The starting design is a 63-residue, three-helix minibinder that lays its third helix across a DUF2344 domain-containing protein from Ruminococcus, with the other two helices reaching nearby loops.

Target sequence: MLKIRTVYEKRDRAKYISHLDLNRCMQRAFRRAKLPIWYSEGFNPRLYLMFPLALSLGFESVCEIMDFNLRELVPFAELQDRLNAVLPEGLRIRHAAEPVKKHTEIGFADYLLELEAWEGFSAAWDGFLARESILIQRTNKRKQLVQTEIRPQIQCLSCQQDGTQVQLGLRLPAGAQTNLNPTAVLDAMQELEPGTDFSVNRVLREKIICHDGTVFF

Starting binder: DDRFDYLYDQMFNQVAGEEDYELVRDNFDKYRDEFIRYVRFEFGDDVDAMEFLSFFYNWLAER

Structure prediction before any mutation:
């Protein structure tokens, strides 16, 4: 049994593939590439397939992680090429290696958001972040609405506006304990700052960050 | 049982988007006992929440 970690992109039209359908797509790719995928031994053999951070429908990424196991050695470059030959447009393996860091070391994800907004966006964003508290409503597992404080969870890495074009860099919690979707942040701004008029052209997950601040890979 | 309730709470907090919240919750409510027996039998008690969610997606993908 050989442990494999791949880094893959999910871009362009592939951003509209749900995580469940992405899972199905990758399992089909294993069969089409005729890879010697390891399954657990027993009466009901089990696939080890691990996506530490599922990506929201409609988001793009250059840093997605997929872990699986092989029964037999396949050189990493060959593994990458064979998967890429059968993957649909927008899904591409960038790297294959033996995993080093445990997925439990993940603490944050970095996003680049591309918005089209009015020329006052940057000032409104600064005012939004100046709030001591930003409460959002979330549904818990029992279909109950609960309020969640998110202001301490928002790290703004950059905000650049050129006319109506805005590029917003955010570091948000991601991992085993806490997850905050950039959509929730933007929805909170639109709700709490009346007259806010912007649309989201792109959400790109650029990096996965460990609790210690290093890049997860 | 308390351990798997904890795992479900943790994995639910990791679901990426609103569409997936309903998918995960409704299917987990439907298949809860079957899936927990599967995980306990095949992977034991040392499964973390990120693995639990991934295994659940794998299990759903095959159904």
């Amino acid at each position: 049994m050989l442990k494999i970690r791949t880094v893959y992109e999910k871009r362009d039209r592939a951003k509209y593939i749900s995580h469940l359908d992405l899972n199905r797509c990758m399992q089909r790719a294993f069969r089409r590439a005729k890879l010697p995928i390891w399954y657990s031994e027993g009466f009901n053999p089990r696939l080890y397939l691990m996506f530490p951070l599922a990506l929201s429908l409609g988001f793009e990424s250059v840093c997605e992680i997929m872990d699986f196991n092989l029964r037999e050695l396949v050189p990493f470059a060959e593994l990458q090429d064979r998967l890429n030959a059968v993957l649909p447009e927008g899904l591409r393996i960038r790297h294959a290696a033996e995993p080093v860091k445990k997925h439990t070391e993940i603490g944050f994800a970095d996003y680049l958001l591309e918005l089209e907004a009015w020329e006052g966006f940057s000032a409104a964003w600064d005012g939004f972040l100046a709030r001591e508290s930003i409460l959002i409503q979330r549904t818990n597992k029992r279909k109950q609405l609960v309020q969640t404080e998110i202001r301490p969870q928002i790290q703004c890495l950059s905000c650049q506006q050129d006319g109506t074009q805005v590029q917003l860099g955010l570091r948000l919690p991601a991992g085993a304990q806490t997850n905050l979707n950039p959509t929730a942040v933007l929805d909170a701004m639109q709700e709490l700052e009346p007259g806010t008029d912007f649309s989201v052209n792109r959400v790109l997950r650029e990096k996965i960050i460990c609790h210690d601040g290093t890049v997860f890979f | 049982d308390d351990r798997f309730d904890y795992l479900y709470d943790q994995m639910f907090n990791q679901v990426a988007g609103e569409e997936d919240y309903e998918l995960v919750r409704d299917n987990f409510d439907k298949y809860r006992d079957e899936f927990i027996r599967y995980v306990r039998f095949e992977f034991g008690d040392d499964v973390d929440a990120m693995e639990f969610l991934s295994f659940f997606y794998n299990w759903l993908a095959e159904r």

Helix 3 runs from target His103, along the Tyr48–Pro52 stretch, to the target helix bearing His19 and Asn23. Helix 1 meets target Lys141 and Ala176, and helix 2 meets target Arg46. All structures here are predicted, and every statement about binding is computed from them rather than measured. Each mutant is made from, and compared with, the best design so far, called the reference.

## Mutant 1: D9T, L23R, R25K, Y57F

Binder Asp9 forms a salt bridge with target Lys141, Leu23 grazes target Leu20, Arg25 lies against target Lys143, and Tyr57 rests on target His19 and Leu20. The modelled interaction gets much weaker. Phe57 keeps both neighbours and Arg23 hydrogen-bonds to target Ser18, but Lys25 disengages and Thr9 trades the salt bridge for a backbone hydrogen bond. A looser hold around target Lys141 may contribute.

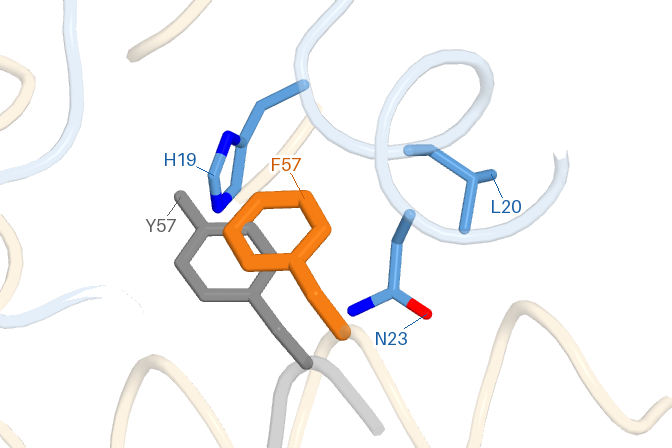
Y57F beside target His19, Leu20 and Asn23, with the old side chain gray, the new one orange and target residues blue. In every panel, a dashed line is a polar contact in that particular model; a bond that most other predictions lack is treated as absent in the text.

## Mutant 2: Q14R, S54D, L60M, A61E

Binder Gln14 and Ser54 hydrogen-bond to the target backbone at Ala176 and Phe51, while binder Leu60 and Ala61 sit by target Arg24. The predicted effect is strongly negative, and the binder cannot be placed reliably. Burying a charge at position 54 is one plausible cause among four swaps.

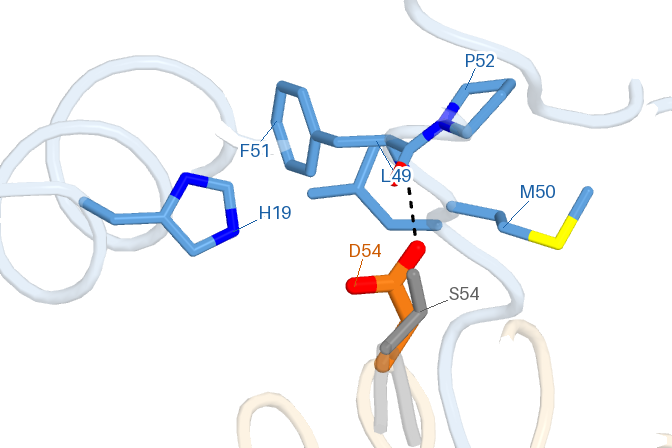
S54D near target Met50, Phe51 and Pro52.

## Mutant 3: D48P

Asp48, in the binder loop before helix 3, hydrogen-bonds to target His103. This swap alone makes the modelled interaction far weaker. Proline makes no lasting contact, and binder Glu51 also leaves that histidine, suggesting that the aspartate anchors the start of the helix.

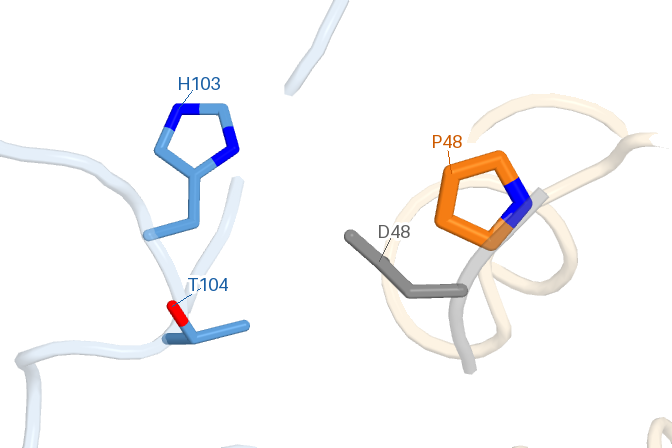
D48P beside target His103 and Thr104.

## Mutant 4: Y8V, M50R, F55R, E62D

The binder's Met50 nestles among target Pro52, His103, Gly175 and Ala176. Its Tyr8, Phe55 and, faintly, Glu62 touch target Lys141, Tyr48 and Gln27, respectively. A large negative effect is predicted, with no dependable docking arrangement. Two arginines probably fit poorly where nonpolar side chains lay, though neither is tested alone.

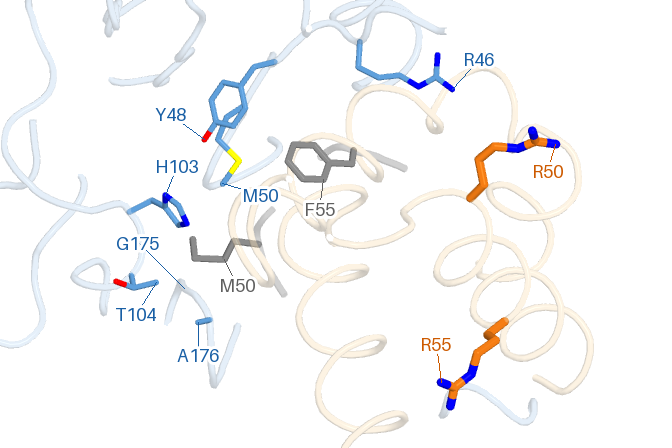
M50R and F55R, laid onto the reference's pose, near target Arg46, Tyr48 and His103.

## Mutant 5: N58Q

Binder Asn58 hydrogen-bonds to the target's Asn23 and Leu49 backbone. The modelled interaction gets stronger, and this becomes the reference. One methylene longer, glutamine bonds to the backbone of target Leu47 instead, while binder Tyr21 picks up target Asn140 and Lys141. The extra reach may let the binder settle better, despite some lost helix 1 contacts.

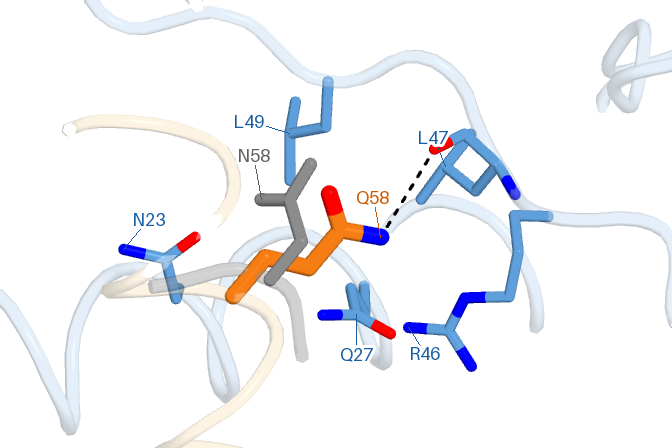
N58Q among target Asn23, Leu47 and Leu49.

## Mutant 6: Y57T

In this reference, binder Tyr57 leans on target His19. The predicted effect is sharply negative. Threonine touches target Leu20 instead, and contacts shift as far away as helix 1. A short, branched side chain probably cannot replace the ring's broad surface.

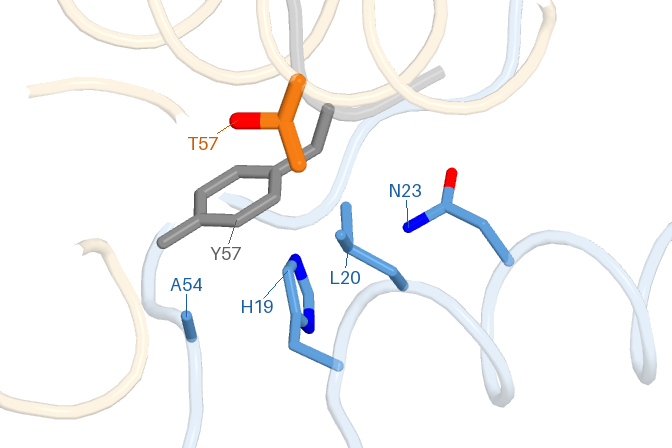
Y57T near target His19 and Leu20.

## Mutant 7: Y8R, A16P, Y38W, E42N

Binder Tyr8 touches target Lys141, and Ala16 touches target Ala54. Binder Tyr38 and Glu42 both meet target Arg46, the glutamate also reaching target Ser40 and Asn44. The predicted effect is positive, so all four swaps carry forward. Pro16 spreads across target Ala54, Leu55 and Ser56, Trp38 and Asn42 stay on the arginine, and Arg8 hardly engages. A stiffer loop or a broader ring could help, but the credit cannot be divided.

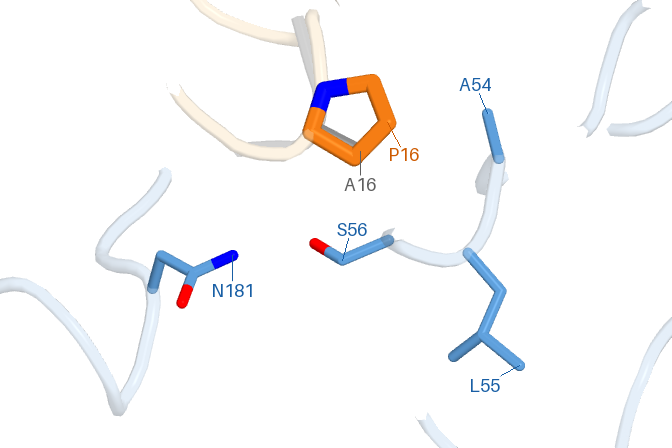
A16P against target Ala54, Leu55 and Ser56.

## Mutant 8: G17R, M50T

Binder Gly17 skims target Ser56 and Asn181, while binder Met50 fills the pocket of target Pro52, His103, Ile106, Gly175 and Ala176. The modelled interaction weakens greatly. Thr50 reaches only the proline and histidine, and Arg17 approaches target Arg138. Both an underfilled pocket and charge repulsion are likely costs.

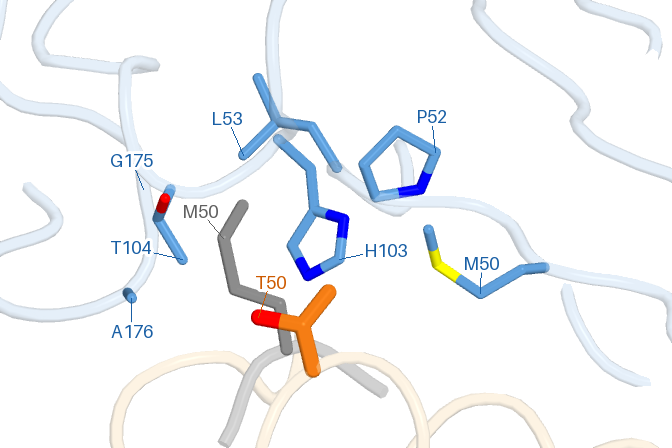
M50T among target Pro52, His103, Gly175 and Ala176.

## Mutant 9: A49S, M50H

Binder Ala49 has no regular target partner, and its neighbour Met50 occupies the pocket by target His103. Here the predicted effect is negative. Ser49 only brushes target Ala176, and His50 retains just target His103 and Ala176, so reduced packing may be responsible.

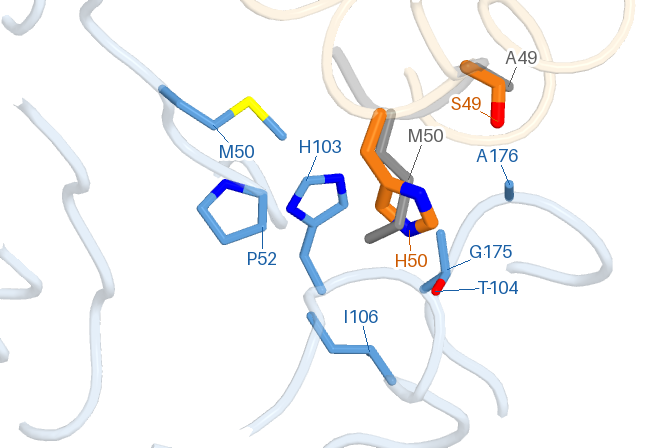
M50H and A49S near target Pro52, His103 and Ala176.

## Mutant 10: P16A, Q58N

These swaps restore starting residues where binder Pro16 covers target Ala54 through Ser56 and Gln58 bonds to target Leu47. The modelled interaction gets weaker. Asn58 recovers its original hydrogen bonds, but Ala16 scarcely reaches the target. That agrees with glutamine's earlier advantage and hints at a role for proline without isolating it.

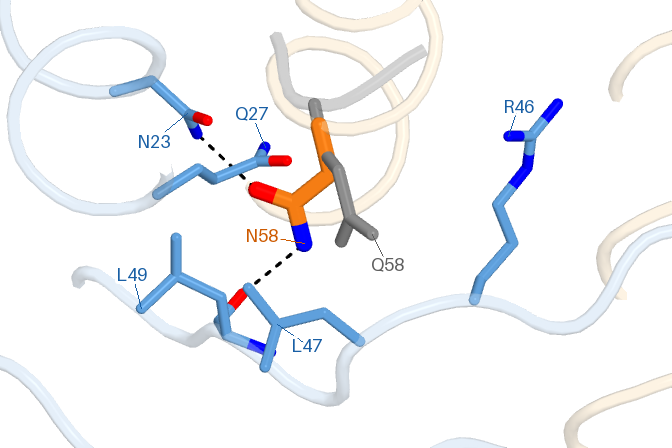
Q58N among target Asn23, Leu47 and Leu49.

## Mutant 11: Q14M, M50H

Binder Gln14 touches target Gly175, at the edge of the pocket holding binder Met50. The pair strengthens the modelled interaction and joins the reference. Met14 covers target Gly175 and Ala176, while His50 hydrogen-bonds to the backbone of target Pro52 and fits against target His103, Thr104, Ile106 and Gly175. Since M50H also appeared in mutant 9, either Met14 supplies the gain or histidine's value depends on its neighbours.

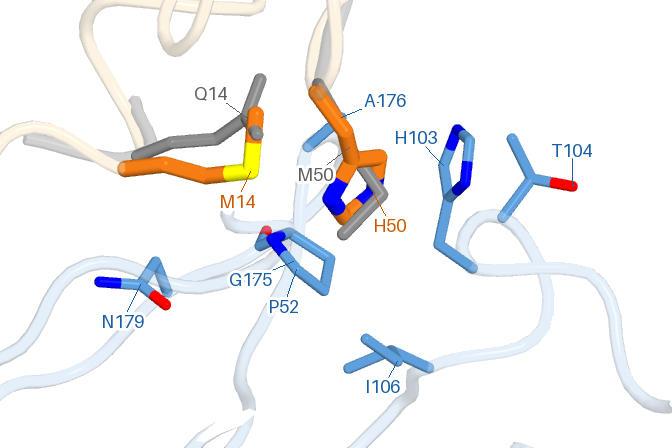
M50H and Q14M around target Pro52, His103, Gly175 and Ala176.

## Mutant 12: D9A, N13Y, Y21F, F55I

Binder Asp9 and, lightly, Tyr21 touch target Lys141. Binder Asn13 hydrogen-bonds to target Ala176 and Asn179, and Phe55 lies on target Tyr48. The predicted effect is heavily negative. Ala9 and Phe21 disengage, Tyr13 loses the bond to target Ala176, and Ile55 moves to target Met50. Binder Asp48 also releases target His103, so several losses probably add up.

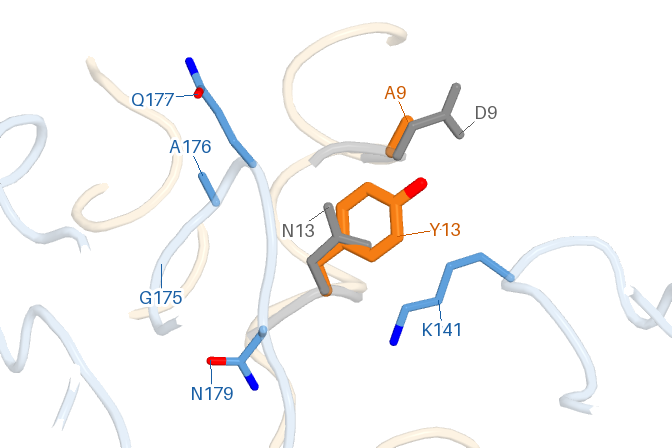
N13Y and D9A near target Lys141, Ala176 and Asn179.

## Mutant 13: Q10F, Y57V

Binder Gln10 contacts target Ala176, and Tyr57 covers target His19 and Leu20. The modelled interaction becomes far weaker, leaving the binder's position uncertain. As with threonine, losing the ring at 57 is a reasonable suspect, although Phe10 may share the blame.

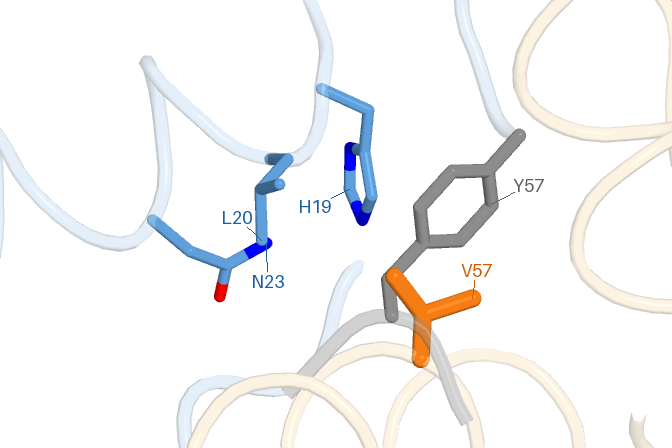
Y57V beside target His19, Leu20 and Asn23.

## Mutant 14: R8K, Q10M, Y31V, H50N

On the binder, Arg8 grazes target Lys141, Gln10 meets target Ala176, Tyr31 has no stable target contact, and His50 fills its pocket. The predicted effect is large and negative. Asn50 keeps the bond to target Pro52 but loses target Thr104, Ile106 and Gly175, and the other new residues touch little or nothing. Binder Asn13 also loses its hydrogen bonds. The retained bond apparently cannot offset these changes.

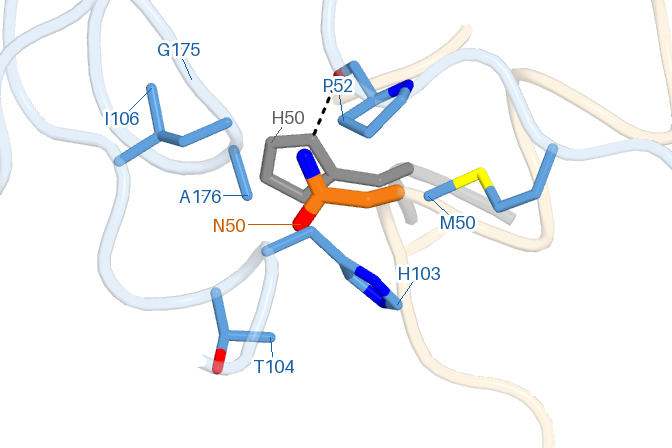
H50N among target Pro52, His103, Thr104 and Ile106.

## Mutant 15: R8Q, Y21N, D48H, S54I

Binder Arg8 and Tyr21 skirt target Lys141, while binder Asp48 and Ser54 hydrogen-bond to the target's His103 and Phe51 backbone. A much weaker modelled interaction follows, with no trustworthy placement to inspect. Replacing both hydrogen-bonding side chains could explain it, particularly if isoleucine crowds the target backbone.

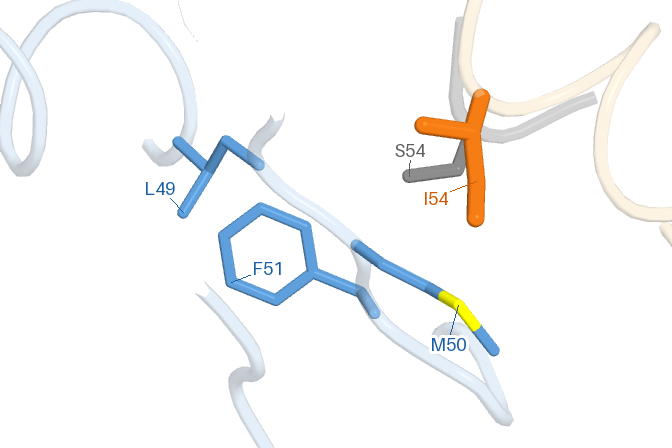
S54I against target Leu49, Met50 and Phe51.

## Mutant 16: L53F

Leu53, on binder helix 3, makes no consistent target contact. The swap's predicted effect is negative. Phe53 reaches target Ala54 and binder Asp9 regains its salt bridge, so the contacts do not explain the result.

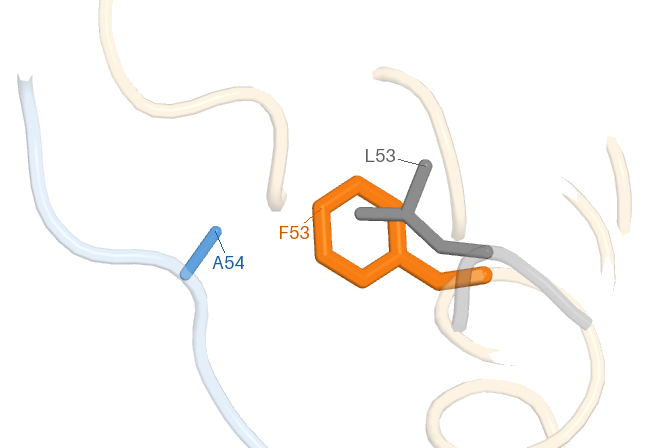
L53F beside target Ala54.

## What the predictions favor

Mutant 11 is the best overall, carrying Y8R, Q14M, A16P, Y38W, E42N, M50H and N58Q. Its modelled interaction is much stronger than the starting design's, and its interface is predicted with confidence.

Final binder: DDRFDYLRDQMFNMVPGEEDYELVRDNFDKYRDEFIRWVRFNFGDDVDAHEFLSFFYQWLAER

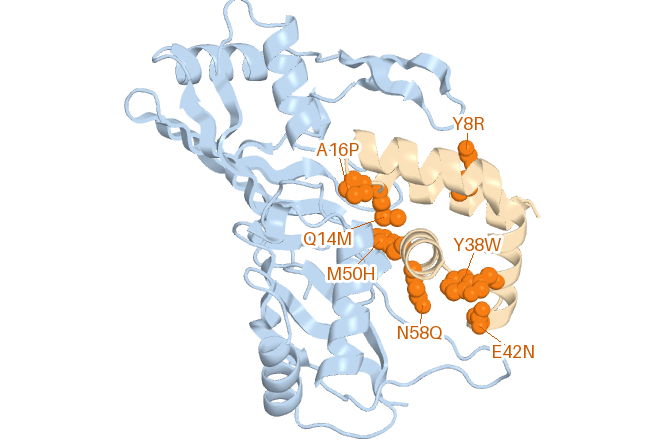
The final complex, with the target pale blue, the binder pale orange and side chains that differ from the start as orange spheres.

The predictions favor a binder anchored along helix 3. Single swaps give the clearest support for aspartate at 48 against target His103, an aromatic ring at 57 over target His19 and Leu20, and glutamine at 58 reaching the backbone of target Leu47.

Grouped swaps suggest a small polar residue at 54, an aromatic at 55 on target Tyr48, and a pocket-filling side chain at 50, either methionine or histidine accompanied by binder Met14. The favored design also places Asn13 by target Ala176, Pro16 over target Ala54 through Ser56, and Trp38 on target Arg46.

The predictions argue against proline at 48, phenylalanine at 53 and short, branched residues at 57. More tentatively, they discourage shrinking position 50, putting arginine at 17, 50 or 55, and adding charge or bulk at 54.